Nanobody design against a RelE/ParE family toxin from Iodobacter

A methionine set in a helix, with charged residues nearby, was the landmark of this site on a type II toxin-antitoxin system RelE/ParE family toxin from Iodobacter. The target sequence may represent just one domain of the protein, and the binder was a 120-residue nanobody (VHH). The structures and all effects on binding described here came from computer prediction and are best read as informed guesses, since nothing was measured.

Target sequence: MRLELTQQALSDMQSHAVQYQQQAPELTERFLAELMHGFKLIESIPTAFQLIDETRRRYVVRGFPFLLLYRVDMVNEVVYLLRVYHQRQSYH

Starting nanobody: QVQLQESGGGLVQPGGSLRLSCAASGSVSDDWAFGWYRQDPGKGRELVALIYNPELTYYAGSVKGRFTISRDNAKNTVYLEMSSLKPEDTAVYYCNAADVSLGRPTERFWGQGTQVTVSS

The predicted pose of the binder on its target:
């Protein structure tokens, strides 16, 4: 299934990459690689991960305290990545 | 075993253009993602551009609209087309590859880097 990132998700990814670059630069490239591994999982098995409400799902990024929030559009056969956020961050 | 070799760096005037190439040797597939990073002396590497697939690319805000990442799978080569270059784009540029295939740990590879210098 095709994956599309919203502008907010792209902005989230940029913000977290910048934060790693400033605070733990050795982790930036690894974080992005594990993020893209998550993209691959979501594309391949989009309904495998936990529903958080009627339409949205979340995936825990492997080895990092971040979540991918996404929804599946079965009619258009596309997955929309909505947010990339830290586990301790409440998202509404 | 994958090796990455960058080329196309050099000295250019502000406003000029360069095309960086990253040739991957070894077995790569569509399950590989590629990126360009750059490094100022004494600092860590920062993300410049990332290509997950032809329709999913990402650019750092400082280069968006000026740089374009692309991939030629037939040649196992990733490109960074840079235009409207500024002195702050001066850095060593590194190609990165990540094998994000399912069912195994992510493997990551770096090239040796190519110098880009933008000077008036």
């Amino acid at each position: 299934m095709r994956l599309e990132l919203t502008q907010q998700a792209l902005s989230d990814m940029q913000s977290h990459a910048v934060q790693y670059q400033q605070q733990a630069p050795e982790l930036t490239e690894r974080f992005l690689a594990e993020l893209m591994h998550g993209f691959k999982l979501i594309e391949s098995i989009p309904t495998a991960f936990q529903l958080i409400d009627e339409t949205r799902r979340r995936y825990v990024v492997r080895g990092f305290p971040f979540l991918l929030l996404y929804r599946v559009d079965m009619v258009n056969e596309v997955v929309y990545l909505l947010r990339v956020y830290h586990q301790r961050q409440s998202y509404h | 075993q994958v090796q990455l070799q960058e080329s196309g760096g050099g000295l250019v005037q502000p406003g000029g253009s360069l095309r960086l190439s990253c040739a991957a040797s070894g077995s790569v597939s569509d399950d590989w993602a590629f990126g360009w990073y750059r490094q100022d002396p004494g600092k860590g590497r920062e993300l410049v551009a990332l290509i997950y697939n032809p329709e999913l690319t990402y650019y750092a805000g400082s280069v968006k609209g000026r740089f374009t990442i692309s991939r030629d799978n037939a040649k196992n080569t990733v490109y960074l087309e840079m235009s409207s270059l500024k002195p702050e784009d001066t850095a060593v540029y590194y190609c990165n590859a990540a094998d994000v295939s399912l069912g195994r740990p992510t493997e990551r590879f770096w090239g040796q880097g190519t110098q880009v210098t933008v000077s008036s």

Residues are numbered sequentially along each chain, with no antibody numbering scheme. In the starting model, that methionine, target M36, was surrounded by binder A33, L50, Y52 and V100. CDR2 also reached target L5 and Q14, while the framework lay against target Q21, E29 and L32. CDR3 ran along the target helix from E29 to L41 and touched R62 in a target loop. A script chose the edits, and each round was built on the running best and compared with it.

1. L56I, in CDR2, was computed to be unfavorable. The binder's leucine had rested against L5 on a target strand, and with isoleucine the complex could no longer be placed reliably. Isoleucine is equally hydrophobic but branches closer to the backbone, which may have fitted poorly with these neighbors in this pose. The edit was dropped.

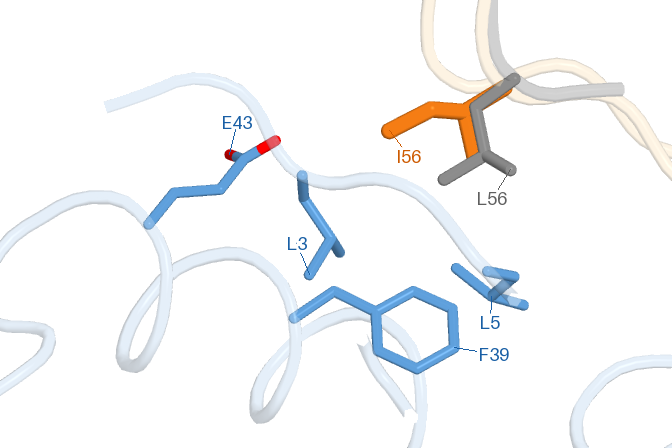
L56I laid onto the earlier pose near target L3, L5, F39 and E43, with the old side chain in gray, the new one in orange and target residues in blue. These views use one predicted model apiece and draw its polar contacts as dashes; the text goes by what most predictions agree on, which may be fewer bonds.

2. R104S, in CDR3, was computed to be roughly neutral. The arginine had made a backbone hydrogen bond to target R62, whereas the serine bonded to target E34 through both its backbone and its hydroxyl. The pose shifted, bringing in a hydrogen bond from binder Y37 to target E29 and new packing against target L32 and M13. Meanwhile, binder A33, E46 and L47 lost their contacts with target M36, Q21 and L32, respectively. The exchanges apparently balanced out, and the starting design remained the running best.

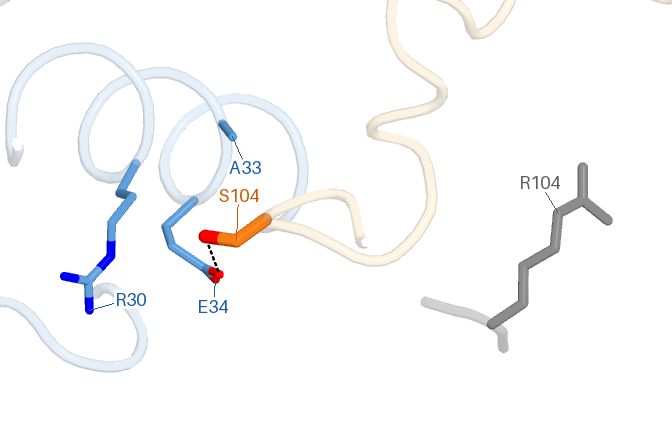
R104S with target R30, A33 and E34, the old binder laid onto the new pose.

3. Y52D, in CDR2, brought a large predicted loss. The tyrosine had lain across target M36, F39, K40 and E43, with hydrogen bonds to the K40 backbone and to E43. The aspartate variant had no dependable pose. A short, acidic side chain cannot cover a methionine and a phenylalanine as a ring can, and it may also have been repelled by target E43. Tyrosine stayed.

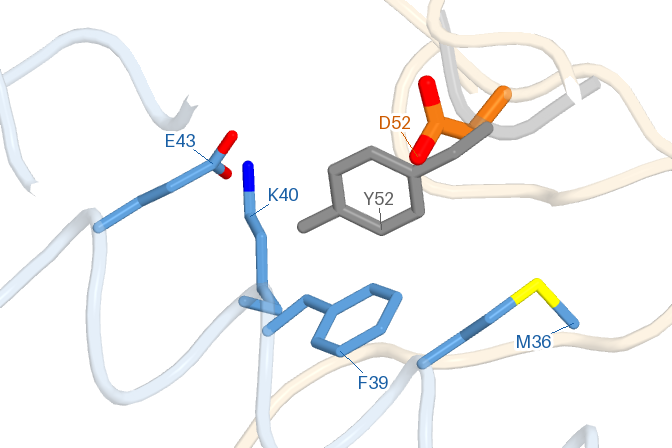
Y52D laid onto the earlier pose, with target M36, F39, K40 and E43.

4. L102F, in CDR3, was computed to be strongly unfavorable. The leucine had nestled against target K40 and L41, and no trustworthy binding arrangement emerged with phenylalanine. Both residues are hydrophobic, so shape was the likelier problem, with the rigid ring perhaps too broad for this spot beside the helix. The edit was discarded.

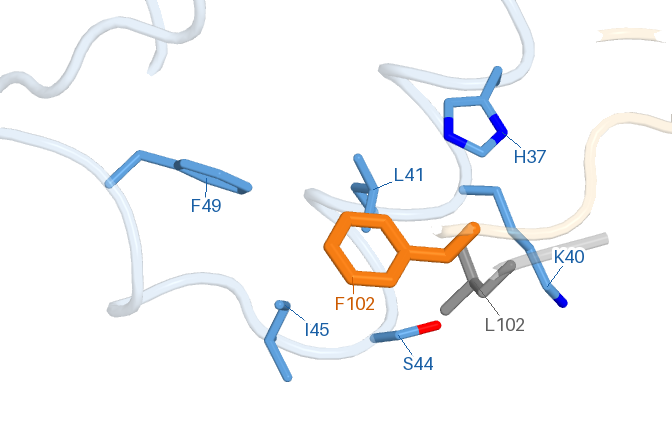
L102F laid onto the earlier pose, with target H37, K40, L41, S44, I45 and F49.

5. With R108K, in CDR3, the predicted loss was large. The arginine had formed a salt bridge with target E29 and lain along E29, R30 and A33 of the same helix. Lysine preserved the charge, yet left the position of the nanobody uncertain. The starting pose may have depended on arginine's longer reach and flat guanidinium group, which can stack and donate hydrogen bonds at once. Arginine was retained.

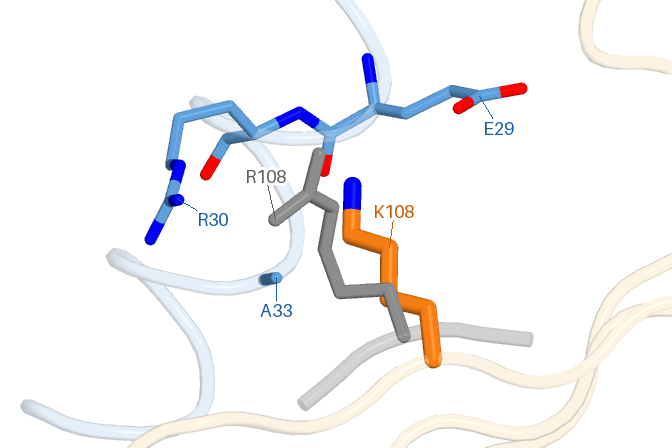
R108K beside target E29, R30 and A33.

6. Y58W, in CDR2, gave a predicted gain. The tyrosine had leaned only on target Q14. Tryptophan spread over target L10, M13 and Q14 and added a hydrogen bond to the L10 backbone. Its larger ring system probably covered more of this partly hydrophobic helix face while still offering a hydrogen-bond donor. This variant became the running best.

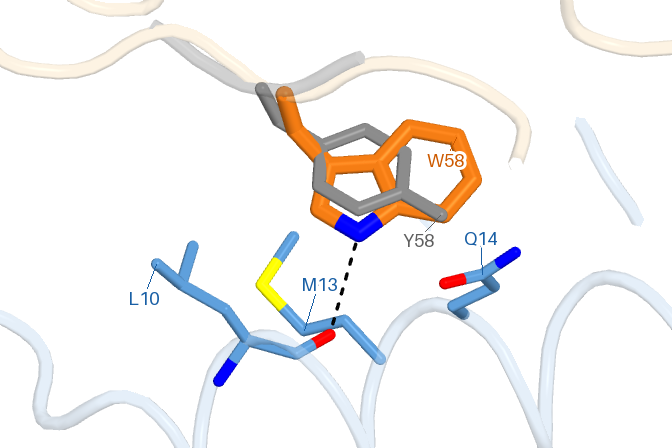
Y58W beside target L10, M13 and Q14.

7. T106P, in CDR3, was computed to be highly unfavorable. In the running best, the threonine was hydrogen-bonded to target R62, and with proline the model failed to settle on a pose. Proline has neither a hydroxyl nor a backbone NH, and it restricts the shape of a loop. Either effect could have mattered while this position was bonded to the target. The edit was not kept.

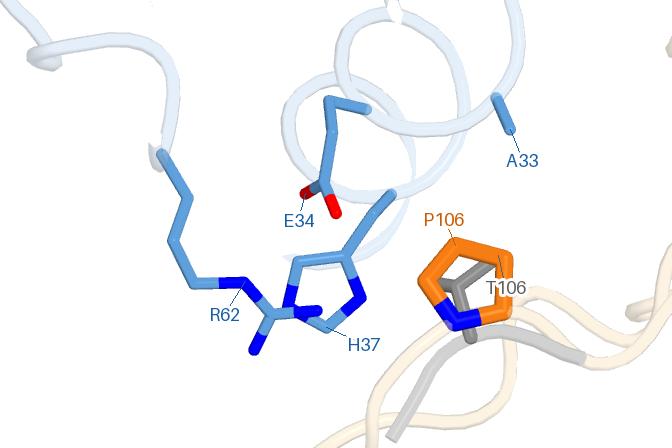
T106P near target A33, E34, H37 and R62.

8. E55R and L56I in CDR2, together with R104S in CDR3, were computed to be favorable. Binder E55 had only grazed target R2, whereas R55 hydrogen-bonded to the backbone of target L3. Binder I56 kept the leucine's contacts with target L5 and F39 and added M13. Binder S104 replaced a faint approach to target H37 and R62 with backbone and side-chain bonds to E34. As the pose shifted, binder W58 reached target V18 and Q21, and binder Y37 bonded to target E29. Binder A33, R45 and L47 gave up contacts with target M36, Q21 and L32, respectively. On the starting design, L56I alone had been a predicted loss and R104S neutral, while E55R had not been tried alone, so the gain could be credited only to the combination. All three were carried forward with W58.

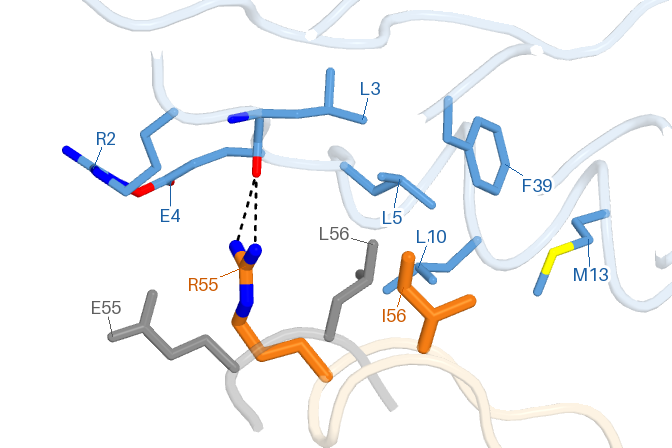
L56I and E55R with target R2, L3, E4, L5, L10, M13 and F39.

9. G103Y, in CDR3, produced a predicted loss. The glycine had sat loosely near target A33, E34, H37 and R62. Tyrosine made a backbone hydrogen bond to target R62, but binder L102 lost its own bond to that residue. The backbone bond to target H37 passed from binder S101 to V100, which lost its contact with target A33. Binder Y52 gained packing against target F39. The loop seemed to have rearranged to accommodate a side chain, at a net cost, and glycine stayed.

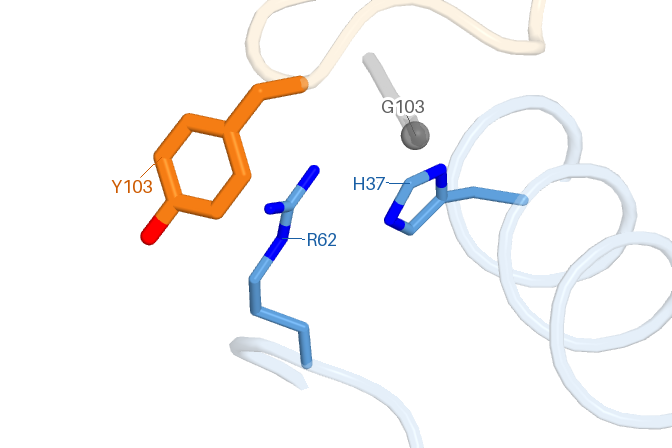
G103Y with target H37 and R62, the old binder laid onto the new pose.

10. S101L, in CDR3, was computed to be unfavorable. The serine had touched target K40 and made a backbone hydrogen bond to target H37, and leucine kept only the K40 contact. Binder S104 also lost its bonds to target E34, binder V100 left target A33, and binder D31 came close to the like-charged target E43. Added packing against target M36 and F39 did not compensate. The bulkier side chain may have pushed the loop away from its polar partners, and the edit was set aside.

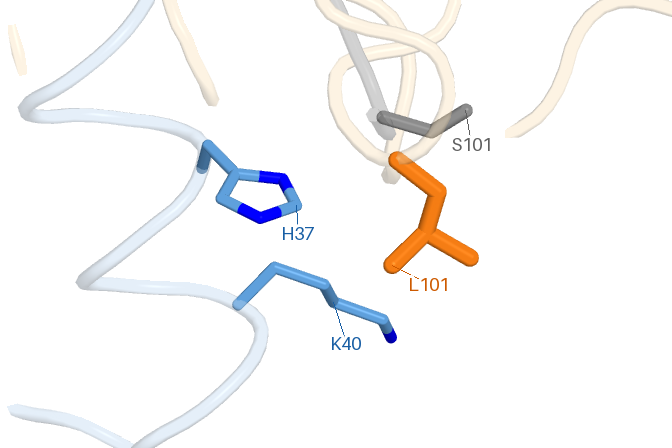
S101L beside target H37 and K40.

11. For D31I, in CDR1, the result was a predicted loss. The aspartate had lain against target K40 and formed a salt bridge with it, while isoleucine found no lasting partner. Neighboring binder W32 picked up contacts with target M36, H37 and K40. Farther away, binder L47 and Y59 lost backbone bonds to target Q21 and Q14, and binder W58 lost touch with target V18. The charge pair probably helped hold the whole nanobody in position, and D31 was retained.

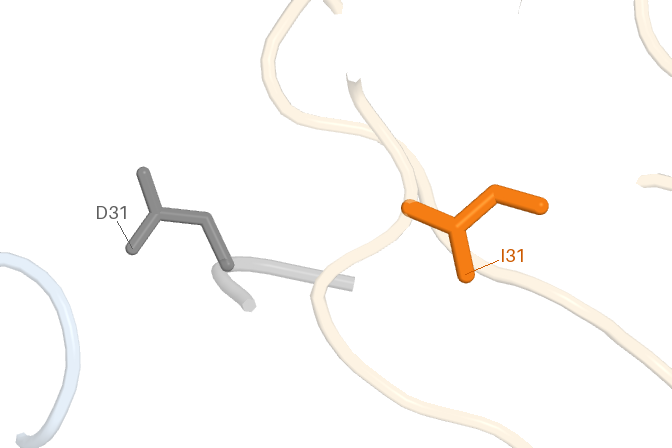
D31I with the old binder laid onto the new pose and no target residue close enough to be drawn.

12. W58Q, in CDR2, led to a large predicted loss. By this stage the tryptophan touched target M13, Q14, A17, V18, Q21, T28 and L32 and was hydrogen-bonded to the Q14 backbone. No credible complex was obtained with glutamine. It can donate a hydrogen bond too, so the missing ingredient was probably the broad aromatic surface, in keeping with round 6. Tryptophan stayed.

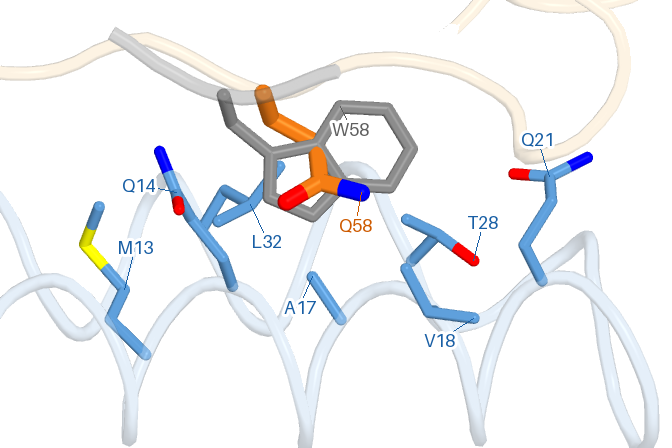
W58Q among target M13, Q14, A17, V18, Q21, T28 and L32.

13. G103K, in CDR3, was computed to be very unfavorable. Where glycine had been loosely surrounded by target A33, E34, H37 and R62, lysine only brushed R62. As in round 9, binder V100 took over the bond to target H37 from S101 and left target A33, while binder L102 lost its bond to target R62. The same disturbance from such different side chains suggested that the loop needed glycine's small size or flexibility. A positive charge near target R62 may have added to the cost, and the edit was rejected.

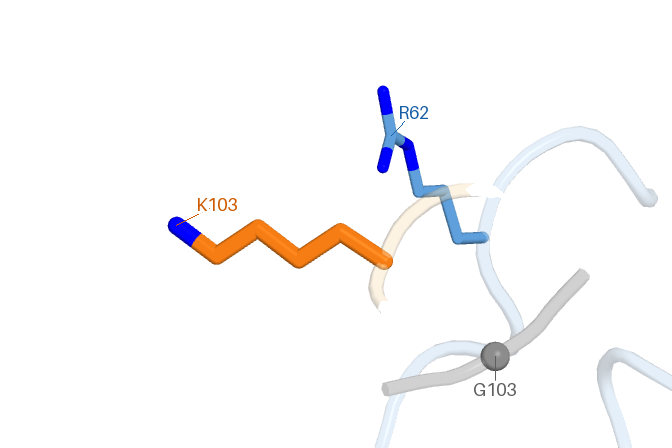
G103K with target R62, the old binder laid onto the new pose.

14. R55E and Y59R in CDR2, combined with V100L in CDR3, gave a large predicted loss. Returning binder position 55 to glutamate removed the bond to the target L3 backbone and left only a slight contact with target L10. Binder R59 kept the backbone bond to target Q14, and binder L100 touched target A33 and M36 as valine had. Elsewhere, binder L50 gained contact with target L32, but binder S104 lost its bonds to target E34 and binder Y37 its packing against target E29. These lost interactions may have explained the result, though no single edit could be blamed. None was kept.

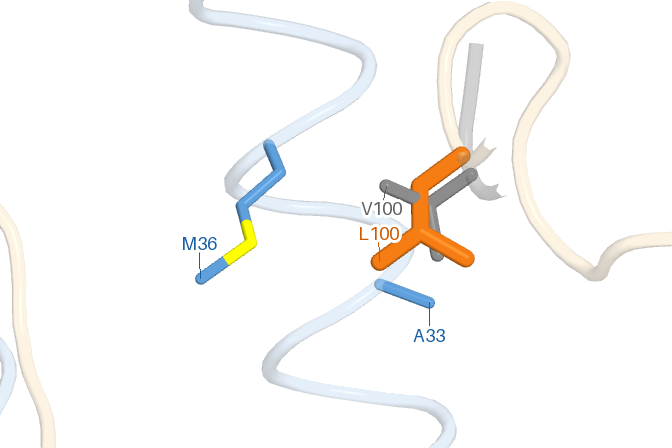
V100L beside target A33 and M36.

15. S101T, in CDR3, made essentially no predicted difference. Threonine preserved the backbone hydrogen bond to target H37, although the serine's packing against target K40 was no longer evident. Taken with round 10, this suggested that a small polar residue let the loop keep its shape. The running best kept its serine.

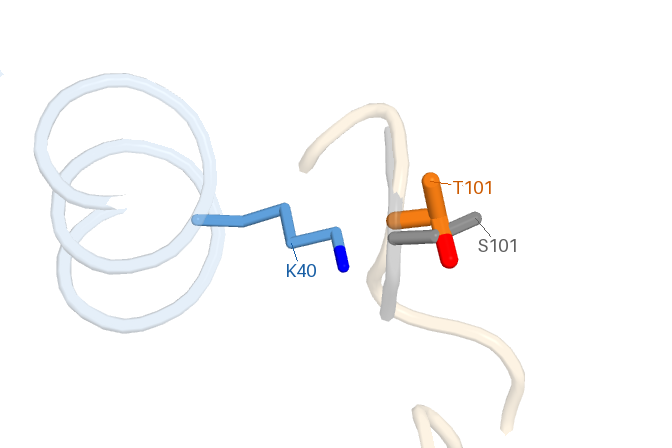
S101T near target K40.

16. T57P, in CDR2, was computed to be favorable. Threonine and proline alike made only glancing contact with target M13. Binder L50 gained packing against target L32 and binder Y52 against target F39, while binder W58 left target Q21 and binder R108 stopped resting against target E29. The contacts at the edited position did not explain the gain. Proline may have stiffened the backbone between binder I56 and W58 in a useful shape. This variant became the running best.

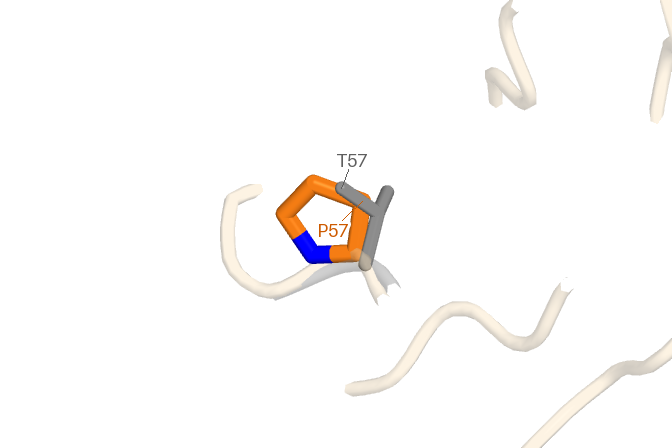
T57P, with no target residue close enough to be drawn.

17. S29F in CDR1, with L102Y and T106P in CDR3, came out as a predicted loss. Binder position 29 had no persistent target contact before or after. Binder Y102 lost the leucine's backbone bond to target R62 and merely skimmed H37 and R62. Binder T106 had by now lost steady contact with the target, and proline in its place touched target A33. Unlike in round 7, the proline was compatible with a defined pose. New bonds from binder Y52, R55 and V100 to target E43, E4 and H37, respectively, did not rescue the design, and V100 left target A33. The ring at binder position 102 was a plausible cause given round 4, but it was not isolated here. All three edits were dropped.

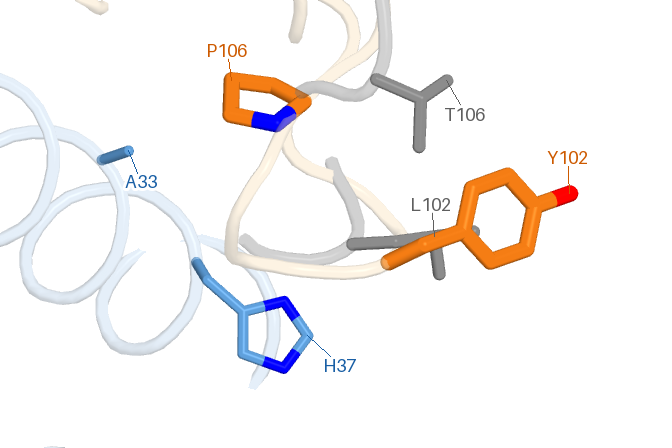
L102Y and T106P with target A33 and H37.

18. G103V, S104A and P105T, all in CDR3, were computed to be strongly unfavorable. Binder V103 retained only a faint contact with target H37. Binder A104 lost the serine's bonds to target E34 and lay loosely near R62, and binder T105 lost the proline's light touch on target A33. Binder V100 again left target A33, and binder L102 lost its bond to target R62. Bonds from binder Y52 to target E43 and binder R55 to target E4 appeared without offsetting this. Removing a glycine, a hydroxyl and a proline together probably reshaped the loop, but their shares could not be separated. None was carried forward.

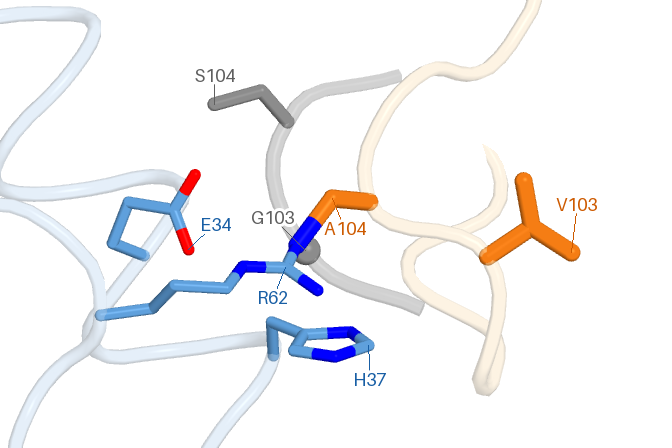
S104A and G103V with target E34, H37 and R62, the old binder laid onto the new pose.

The best design overall came from round 16 and carried E55R, L56I, T57P, Y58W and R104S. It showed a large predicted gain over the start, and its interface was modelled with confidence.

Final nanobody: QVQLQESGGGLVQPGGSLRLSCAASGSVSDDWAFGWYRQDPGKGRELVALIYNPRIPWYAGSVKGRFTISRDNAKNTVYLEMSSLKPEDTAVYYCNAADVSLGSPTERFWGQGTQVTVSS

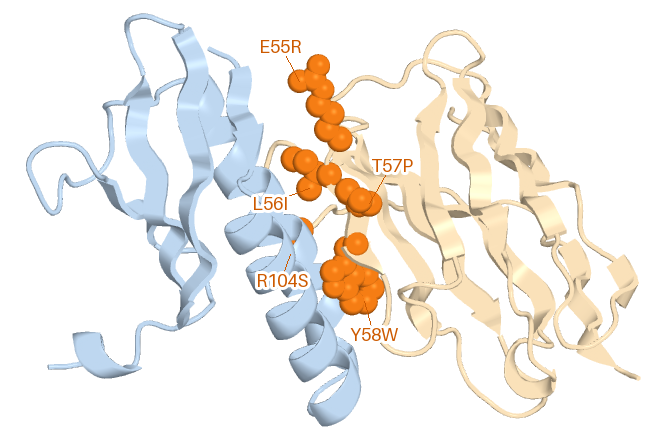
The whole final complex, with the target in pale blue, the binder in pale orange and the side chains that differ from the start as orange spheres.

The predictions favored a binder that covered the target's hydrophobic helix faces with CDR2. Binder position 58 did best with tryptophan, which spanned target M13, Q14, A17, V18, T28 and L32, and position 52 needed its aromatic ring over target M36 and F39. Aliphatic side chains at binder positions 50, 56 and 100 filled in around target L5, M13, L32, A33, M36 and F39, and proline was favored at 57. Binder I56 and R55 were supported only as part of a combination, and R55 ended up near the like-charged target R2.

Around this core, the predictions favored an acidic residue at binder position 31 for target K40. The final model also had hydrogen bonds from binder Y37 to target E29 and from the backbones of binder L47 and Y59 to target Q21 and Q14. CDR3 fared best with serine or threonine at 101, leucine at 102, glycine at 103 and serine at 104, which allowed hydrogen bonds to target H37, R62 and E34. The changes to avoid, by these predictions, were smaller polar residues at binder positions 52 and 58, loss of the charge at 31, extra bulk at 101 to 103 and, at least in the starting pose, lysine in place of R108.